# Shaping a nanobody against 4-oxalocrotonate tautomerase

The target is 4-oxalocrotonate tautomerase from *Novimethylophilus* sp. The site is a mostly helical surface where small hydrophobic residues lie among polar and charged ones.

Target sequence: MPCLRIETTQGWLEGRSAELFARVDAALCQVLKVPPHDSLIRLNEYPEEKLYRPVSASKCHTFIEVALFAGRTLETKRALHATLTQVIVDLGAAEDDVTIALYEVALDNWGIRGGRPASEFSFGFPITI

Starting nanobody: QVQLVETGGGLVQPGGSLRLSCAASGFTFAYIAIGWARQVPGKGLEWVSYIGFDGDKGYQDSVKGRFTISRDNAKSTVYLQMNSLKPEDTAVYYCATFLILTPNRPIIQSWGQGTQVTVSS

The predicted pose of the binder on its target:
Amino acid sequence: MPCLRIETTQGWLEGRSAELFARVDAALCQVLKVPPHDSLIRLNEYPEEKLYRPVSASKCHTFIEVALFAGRTLETKRALHATLTQVIVDLGAAEDDVTIALYEVALDNWGIRGGRPASEFSFGFPITI
Amino acid sequence: QVQLVETGGGLVQPGGSLRLSCAASGFTFAYIAIGWARQVPGKGLEWVSYIGFDGDKGYQDSVKGRFTISRDNAKSTVYLQMNSLKPEDTAVYYCATFLILTPNRPIIQSWGQGTQVTVSS
């Protein structure tokens, strides 16, 4: 169950948050093999005056934080970076406007399903790929 | 951005074969799902086949067993081998990038200029 936070400047998405969520969910399913609609995806849009961007960034600059189960290979992480970047670019950003940070959280450090560590469960998808 | 250029279309008789090629962008190509969509005259764009970064393949039911997708990451190229072609396969074929929600629900993201395939006597 990945947890994502997507942060960008308000306006340029032009109300396409539903499309963004659907495409991000599909990217996660494709790359991480997680079930559809199992991920938490949050969009935070900031007024221009509340977001200090790198000098080279446009208003389309997008930061994606991904908290995920630890254990994915570098190849899977490369695919995650590439696929999520393509989602944002296809919506109108430039490739250089997208920054992604992956937060690998060990299964013991996930509290799920009534406050139990994720390490106590079996999942219907691989976590070591 | 991924740039996609299709080649290999043409006129073929029913039962014939064609091989489509797609030249795509470099390093990002290896890590995304890519494949083929087509536009049959009078219809919208529909997915045909995809291949994921991990080698997982999907085919629309109407082409299973007749079409084979492959990719060569060193050459940034995707291929579609189309055998046993039928008049119903007549369409503009587009190399496309995909998001794979489920194996039967690929989402077409972006596509190239297309190559015409005509299956006719």
């Amino acid at each position: 169950m990945p947890c994502l936070r997507i942060e960008t400047t308000q306006g340029w998405l032009e109300g396409r948050s539903a499309e963004l969520f659907a495409r991000v969910d599909a990217a996660l399913c494709q790359v991480l093999k997680v079930p559809p609609h199992d991920s938490l995806i949050r969009l935070n849009e900031y007024p221009e005056e509340k977001l200090y961007r790198p000098v080279s960034a446009s208003k389309c600059h997008t930061f994606i934080e991904v908290a995920l189960f630890a254990g994915r290979t570098l190849e899977t992480k490369r695919a995650l970076h590439a696929t999520l970047t393509q989602v944002i670019v296809d919506l109108g950003a430039a490739e250089d406007d997208v920054t992604i940070a992956l937060y690998e959280v060990a299964l013991d450090n996930w509290g799920i399903r009534g406050g139990r560590p994720a390490s106590e469960f079996s999942f219907g998808f691989p976590i070591t790929i | 951005q991924v740039q996609l250029v299709e080649t290999g279309g043409g006129l073929v008789q029913p039962g014939g074969s064609l091989r489509l090629s797609c030249a795509a962008s470099g390093f990002t190509f290896a890590y995304i799902a890519i494949g083929w969509a087509r536009q049959v005259p009078g219809k919208g764009l529909e997915w045909v086949s995809y291949i994921g970064f991990d080698g997982d393949k999907g085919y629309q039911d109407s082409v299973k067993g007749r079409f084979t997708i492959s990719r060569d990451n060193a050459k940034s190229t995707v291929y579609l081998q189309m055998n046993s072609l039928k008049p119903e396969d007549t369409a503009v074929y587009y190399c496309a990038t995909f998001l794979i929600l489920t194996p039967n629900r690929p989402i077409i993201q972006s596509w190239g200029q297309g190559t015409q395939v005509t299956v006719s006597s």

All structures and binding outcomes here are computer predictions, not measurements. Each round changes the baseline, the best design so far. Numbering is sequential along each chain, not by an antibody scheme, and CDR1 to CDR3 are the nanobody's binding loops.

## 1. Binder position 102

With tyrosine in place of Thr102, would the binder lose grip? Yes, its predicted grip loosens sharply. This CDR3 threonine only grazes target Pro36, and the variant has no reliable placement. The large ring may not fit there.

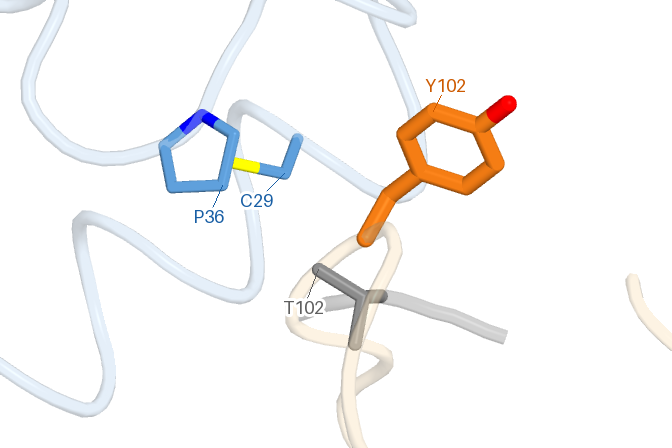
Tyrosine (orange) in place of Thr102 (gray), with target Cys29 and Pro36 (blue). Only one of the repeated predictions is pictured each time, with dashes for its possible hydrogen bonds; the text goes by what most predictions agree on, which may be fewer bonds.

## 2. Binder positions 56 and 100

Is binding better or worse with alanine in place of Asp56 and serine in place of Ile100? Far worse, the prediction says. In the baseline, CDR2's Asp56 forms a salt bridge with target Lys33, while CDR3's Ile100 rests against target Gln30 and makes a backbone hydrogen bond to it. The variant's position is uncertain, and either change could be responsible.

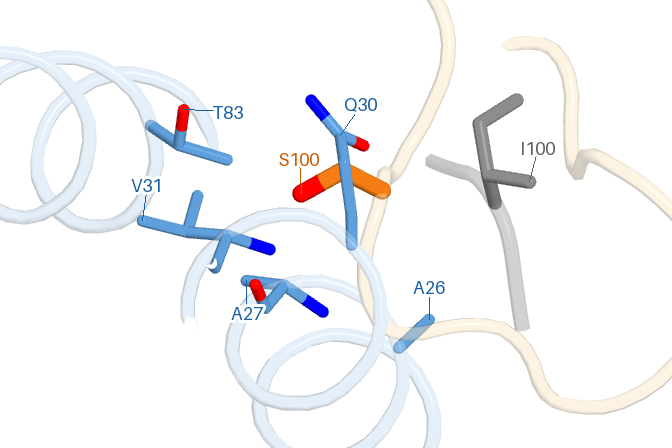
Serine in place of Ile100, overlaid on the earlier pose near target Ala27, Gln30 and Val31.

## 3. Binder position 99

How does threonine in place of Leu99 affect the favorability of binding? Computed favorability drops steeply. This CDR3 leucine nestles among target Arg23, Ala26, Ala27 and Val87. The variant finds no convincing fit, perhaps because shorter, more polar threonine cannot cover that patch.

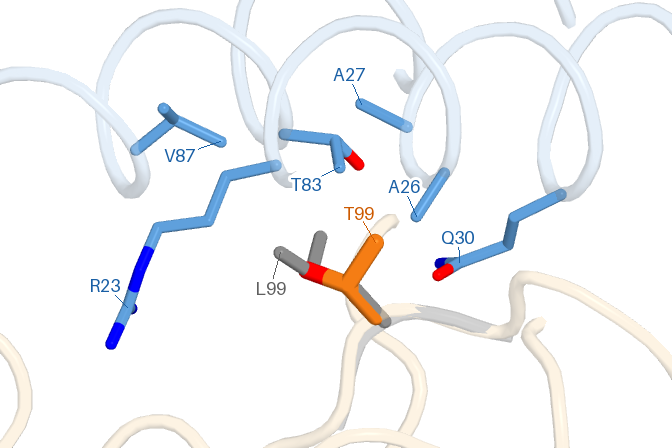
Threonine in place of Leu99, overlaid on the earlier pose near target Arg23, Ala26, Ala27 and Val87.

## 4. Binder positions 31 and 53

What would you expect from tryptophan in place of both Tyr31 and Phe53? Expect weaker binding. CDR1's Tyr31 hydrogen-bonds to target Glu75, Arg78 and Thr83, whereas tryptophan keeps only surface contact. In CDR2, the new ring at 53 trades target Val31 for Glu75. The lost bonds may matter, but neither change is tested alone.

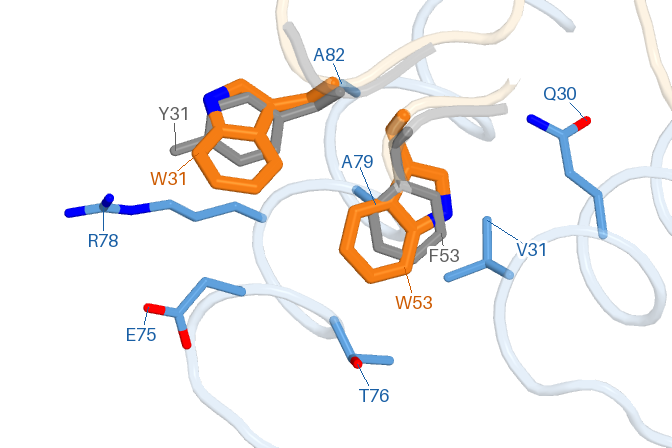
Tryptophans in place of Tyr31 and Phe53, with target Val31, Glu75, Thr76, Arg78 and Ala79.

## 5. Binder position 109

Does alanine in place of Gln109 compromise binding? No, it strengthens predicted binding and joins the baseline. The CDR3 glutamine lies against target Asp90, while alanine only brushes Arg23, Gln86 and Asp90. Binder Tyr31 also loses its backbone hydrogen bond to target Thr83, so the contacts do not explain the gain.

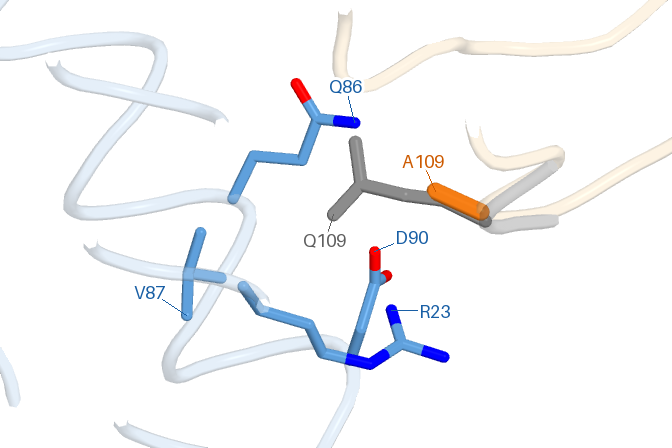
Alanine in place of Gln109, with target Arg23, Gln86, Val87 and Asp90.

## 6. Binder position 98

What does leucine in place of Phe98 do to affinity? It greatly lowers predicted affinity. This CDR3 phenylalanine only skims target Gln30 and Gln86. Leucine gains a backbone hydrogen bond to Gln30, but binder Ile100 loses its backbone-to-backbone bond with that residue. The ring may help hold the loop in shape.

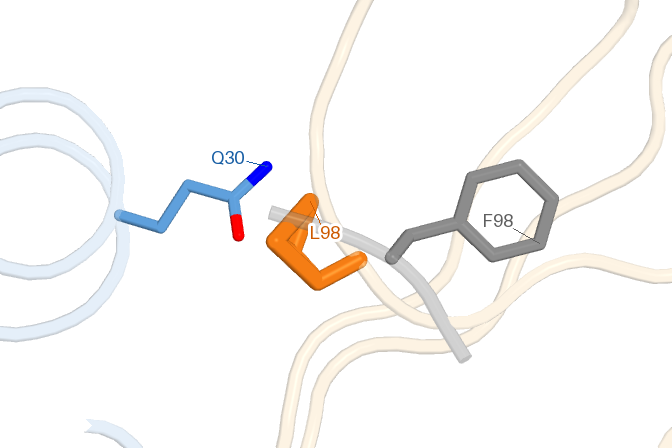
Leucine in place of Phe98, with target Gln30.

## 7. Binder positions 52 and 106

With leucine in place of Gly52 and valine in place of Pro106, would the binder lose grip? No, its modelled grip tightens, and both changes enter the baseline. In CDR2, leucine reaches target Gln30, where glycine has no side chain to offer. CDR3's position 106 makes no lasting contact either way. The added contact could help, as could freeing the loop from proline.

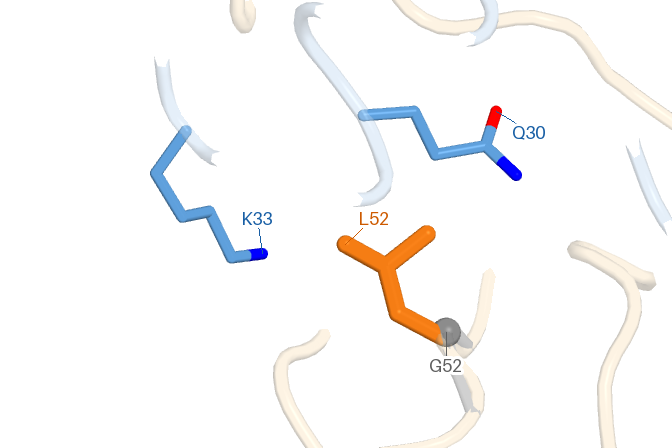
Leucine in place of Gly52, with target Gln30 and Lys33.

## 8. Binder position 98

Does glycine in place of Phe98 leave binding better or worse? Much worse, by prediction. The light contacts with target Gln30 and Gln86 vanish, and the binder sits differently. This again suggests that the ring supports CDR3, which flexible glycine would do poorly.

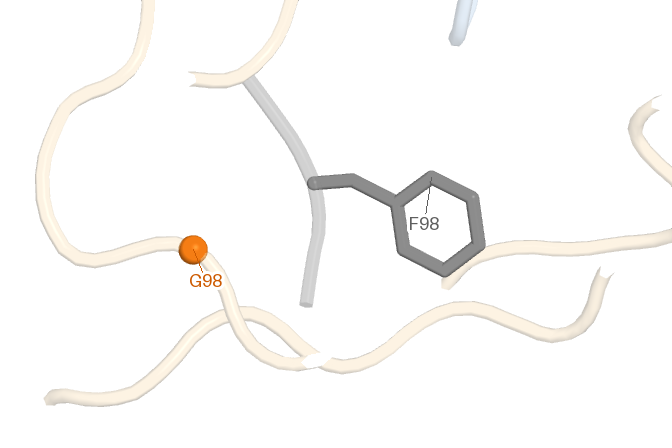
Glycine in place of Phe98, with the old binder overlaid on the new pose.

## 9. Binder position 99

How does phenylalanine in place of Leu99 affect the favorability of binding? Computed favorability goes down. The ring keeps target Arg23 and Val87 but exchanges Ala27 for Thr83 and Gln86. Binder Ile107 gains target Ala22, while Ile32 loses target Ala82 and Ile100 loses its backbone pairing with target Gln30. The extra bulk seems to displace neighboring contacts.

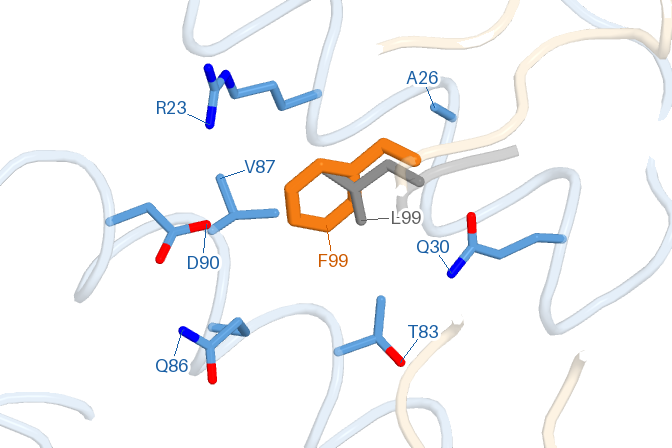
Phenylalanine in place of Leu99, with target Arg23, Thr83, Gln86 and Val87.

## 10. Binder positions 31 and 100

What would you expect from glutamine in place of Tyr31 and tyrosine in place of Ile100? Expect much weaker binding. Position 31 gives up target Glu75, Arg78 and Ala79, and position 100 leaves Gln30 for target Met1, Asp38 and Phe69. The whole binder shifts, possibly because two anchors change together.

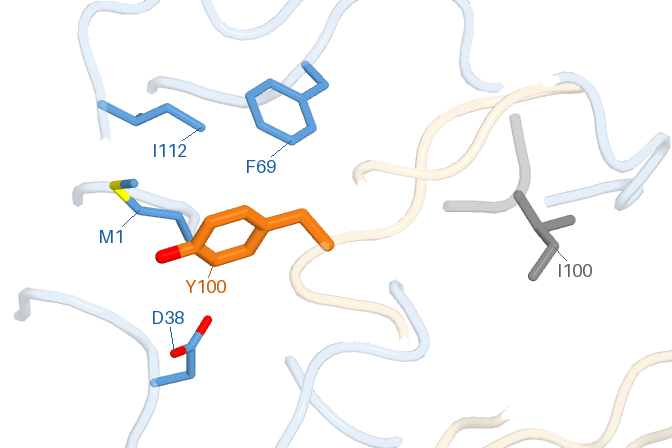
Tyrosine in place of Ile100 near target Met1, Asp38 and Phe69, with the old binder overlaid on the new pose.

## 11. Binder positions 28 and 101

Do asparagine in place of Thr28 and arginine in place of Leu101 compromise binding? Yes, predicted binding suffers badly. CDR3's Leu101 lies against target Asp25, Ala26 and Pro36. In the repositioned variant, arginine instead meets target Met1 and Phe69 and forms a salt bridge with Asp38, while CDR1's position 28 loses target Ala82. A new salt bridge need not mean a better interface.

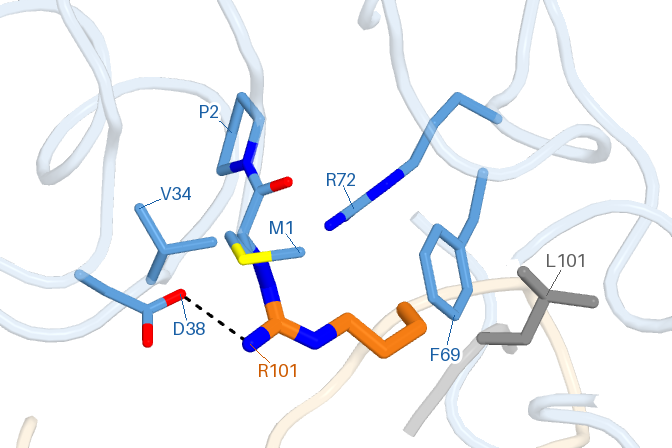
Arginine in place of Leu101 near target Met1, Asp38 and Phe69, with the old binder overlaid on the new pose.

## 12. Binder positions 101 and 109

What do arginine in place of Leu101 and methionine in place of Ala109 do to affinity? Predicted affinity falls steeply, and no dependable complex emerges. Charged arginine may suit leucine's niche by target Ala26 and Pro36 poorly, though methionine could also crowd target Asp90.

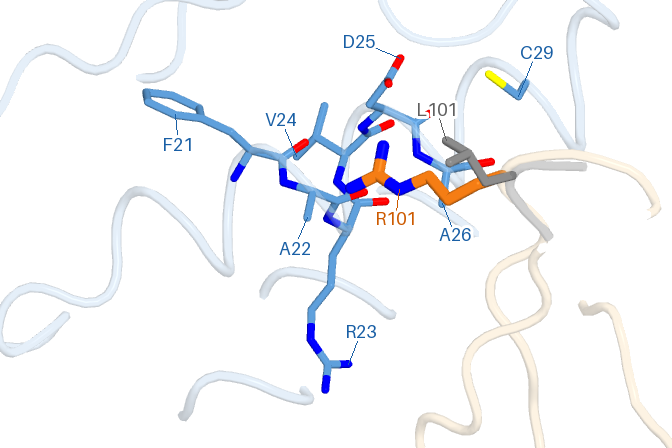
Arginine in place of Leu101, overlaid on the earlier pose near target Ala22, Asp25 and Ala26.

## 13. Binder positions 31 and 97

With methionine in place of Tyr31 and histidine in place of Thr97, would the binder lose grip? Yes, its modelled grip loosens greatly. Tyr31 hydrogen-bonds to target Glu75, and CDR3's Thr97 to target Gln86. Removing both hydroxyl groups may be costly, but the variant's placement is too uncertain to tell.

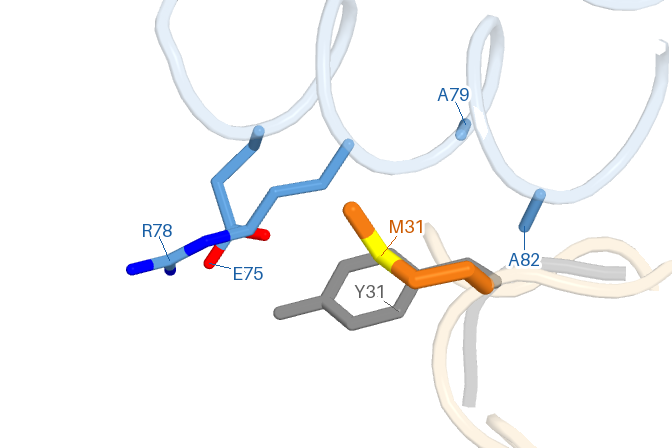
Methionine in place of Tyr31, overlaid on the earlier pose near target Glu75, Arg78 and Ala79.

## 14. Binder position 28

Is binding better or worse with just asparagine in place of Thr28? Better, the prediction says, and the change joins the baseline. Both side chains sit against target Ala82, and binder Thr97 loses its hydrogen bond to target Gln86, so the contacts leave the gain unexplained. The result does point to arginine as the problem in round 11.

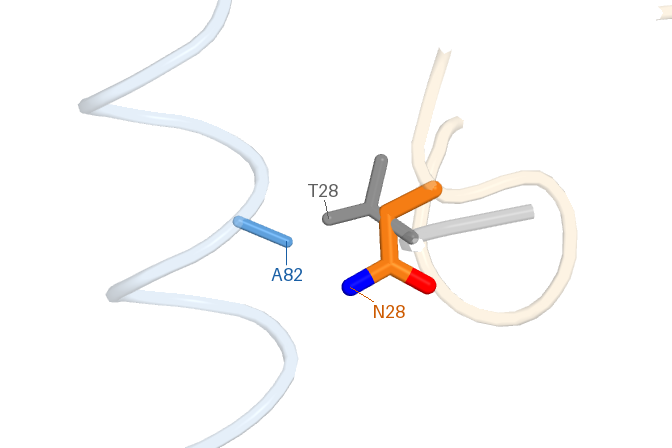
Asparagine in place of Thr28, with target Ala82.

## 15. Binder positions 31 and 110

How do proline in place of Tyr31 and glycine in place of Ser110 affect the favorability of binding? Computed favorability plunges. Proline touches target Ala79 and Ala82 but gives up Glu75 and Arg78, and binder Asn28 loses Ala82. In CDR3, glycine drops a faint contact with target Asp90. Either change could also disturb the backbone.

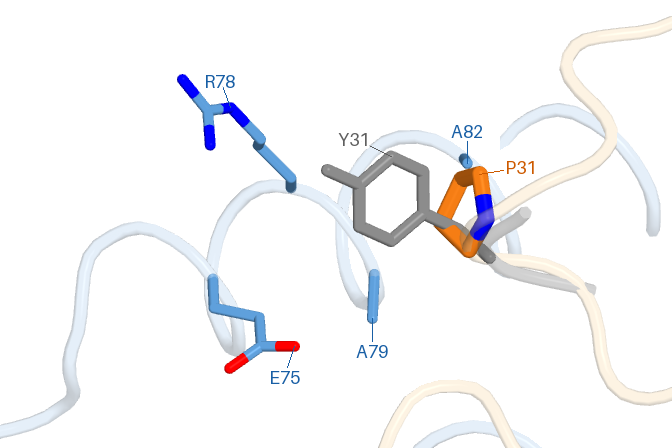
Proline in place of Tyr31, with target Glu75, Arg78, Ala79 and Ala82.

## 16. Binder position 99

What does arginine in place of Leu99 do to affinity? It sharply lowers predicted affinity, leaving no trustworthy bound arrangement. A positive charge probably fits poorly where leucine meets the target's nonpolar Ala27 and Val87 and like-charged Arg23.

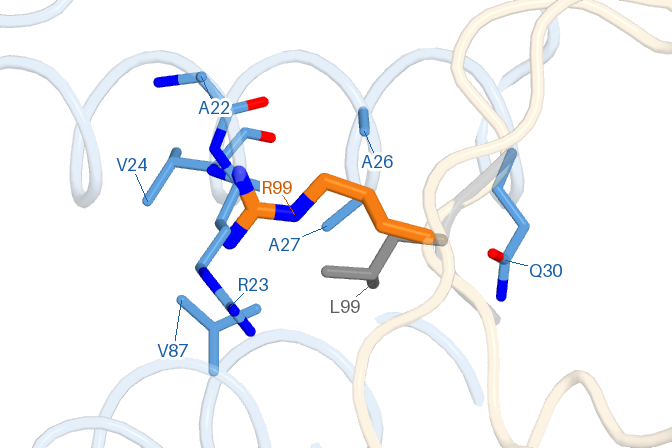
Arginine in place of Leu99, overlaid on the earlier pose near target Arg23, Ala27 and Val87.

## What this target wants

The best design comes from round 14. It carries Asn28, Leu52, Val106 and Ala109, and is predicted to bind far better than the start, with a confidently modelled interface.

Final nanobody: QVQLVETGGGLVQPGGSLRLSCAASGFNFAYIAIGWARQVPGKGLEWVSYILFDGDKGYQDSVKGRFTISRDNAKSTVYLQMNSLKPEDTAVYYCATFLILTPNRVIIASWGQGTQVTVSS

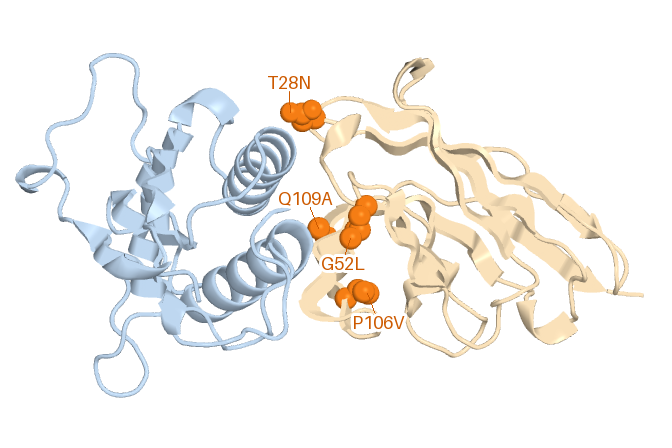
The final complex, with the target pale blue, the binder pale orange and side chains changed from the start as orange spheres.

The predictions favor a hydrophobic CDR3 core. Leu99 covers target Arg23, Ala27 and Val87, and outperforms threonine, phenylalanine and arginine. Ile100 pairs its backbone with target Gln30, and Leu101 lies by target Ala26 and Pro36. Aromatic Phe98 seems to support this loop despite making little contact.

Around that core, the favored design keeps Tyr31 hydrogen-bonded to target Glu75, Phe53 against target Thr76 and Ala79, and acidic Asp54 and Asp56 beside target Lys33. It also adds Leu52 against target Gln30. None of these is tested alone, so their individual importance is less certain.

The predictions argue against arginine in the hydrophobic core, shrinking Phe98 or putting tyrosine at 102. They favor leaving the core intact and making modest changes at its edges, such as asparagine at 28 and alanine at 109.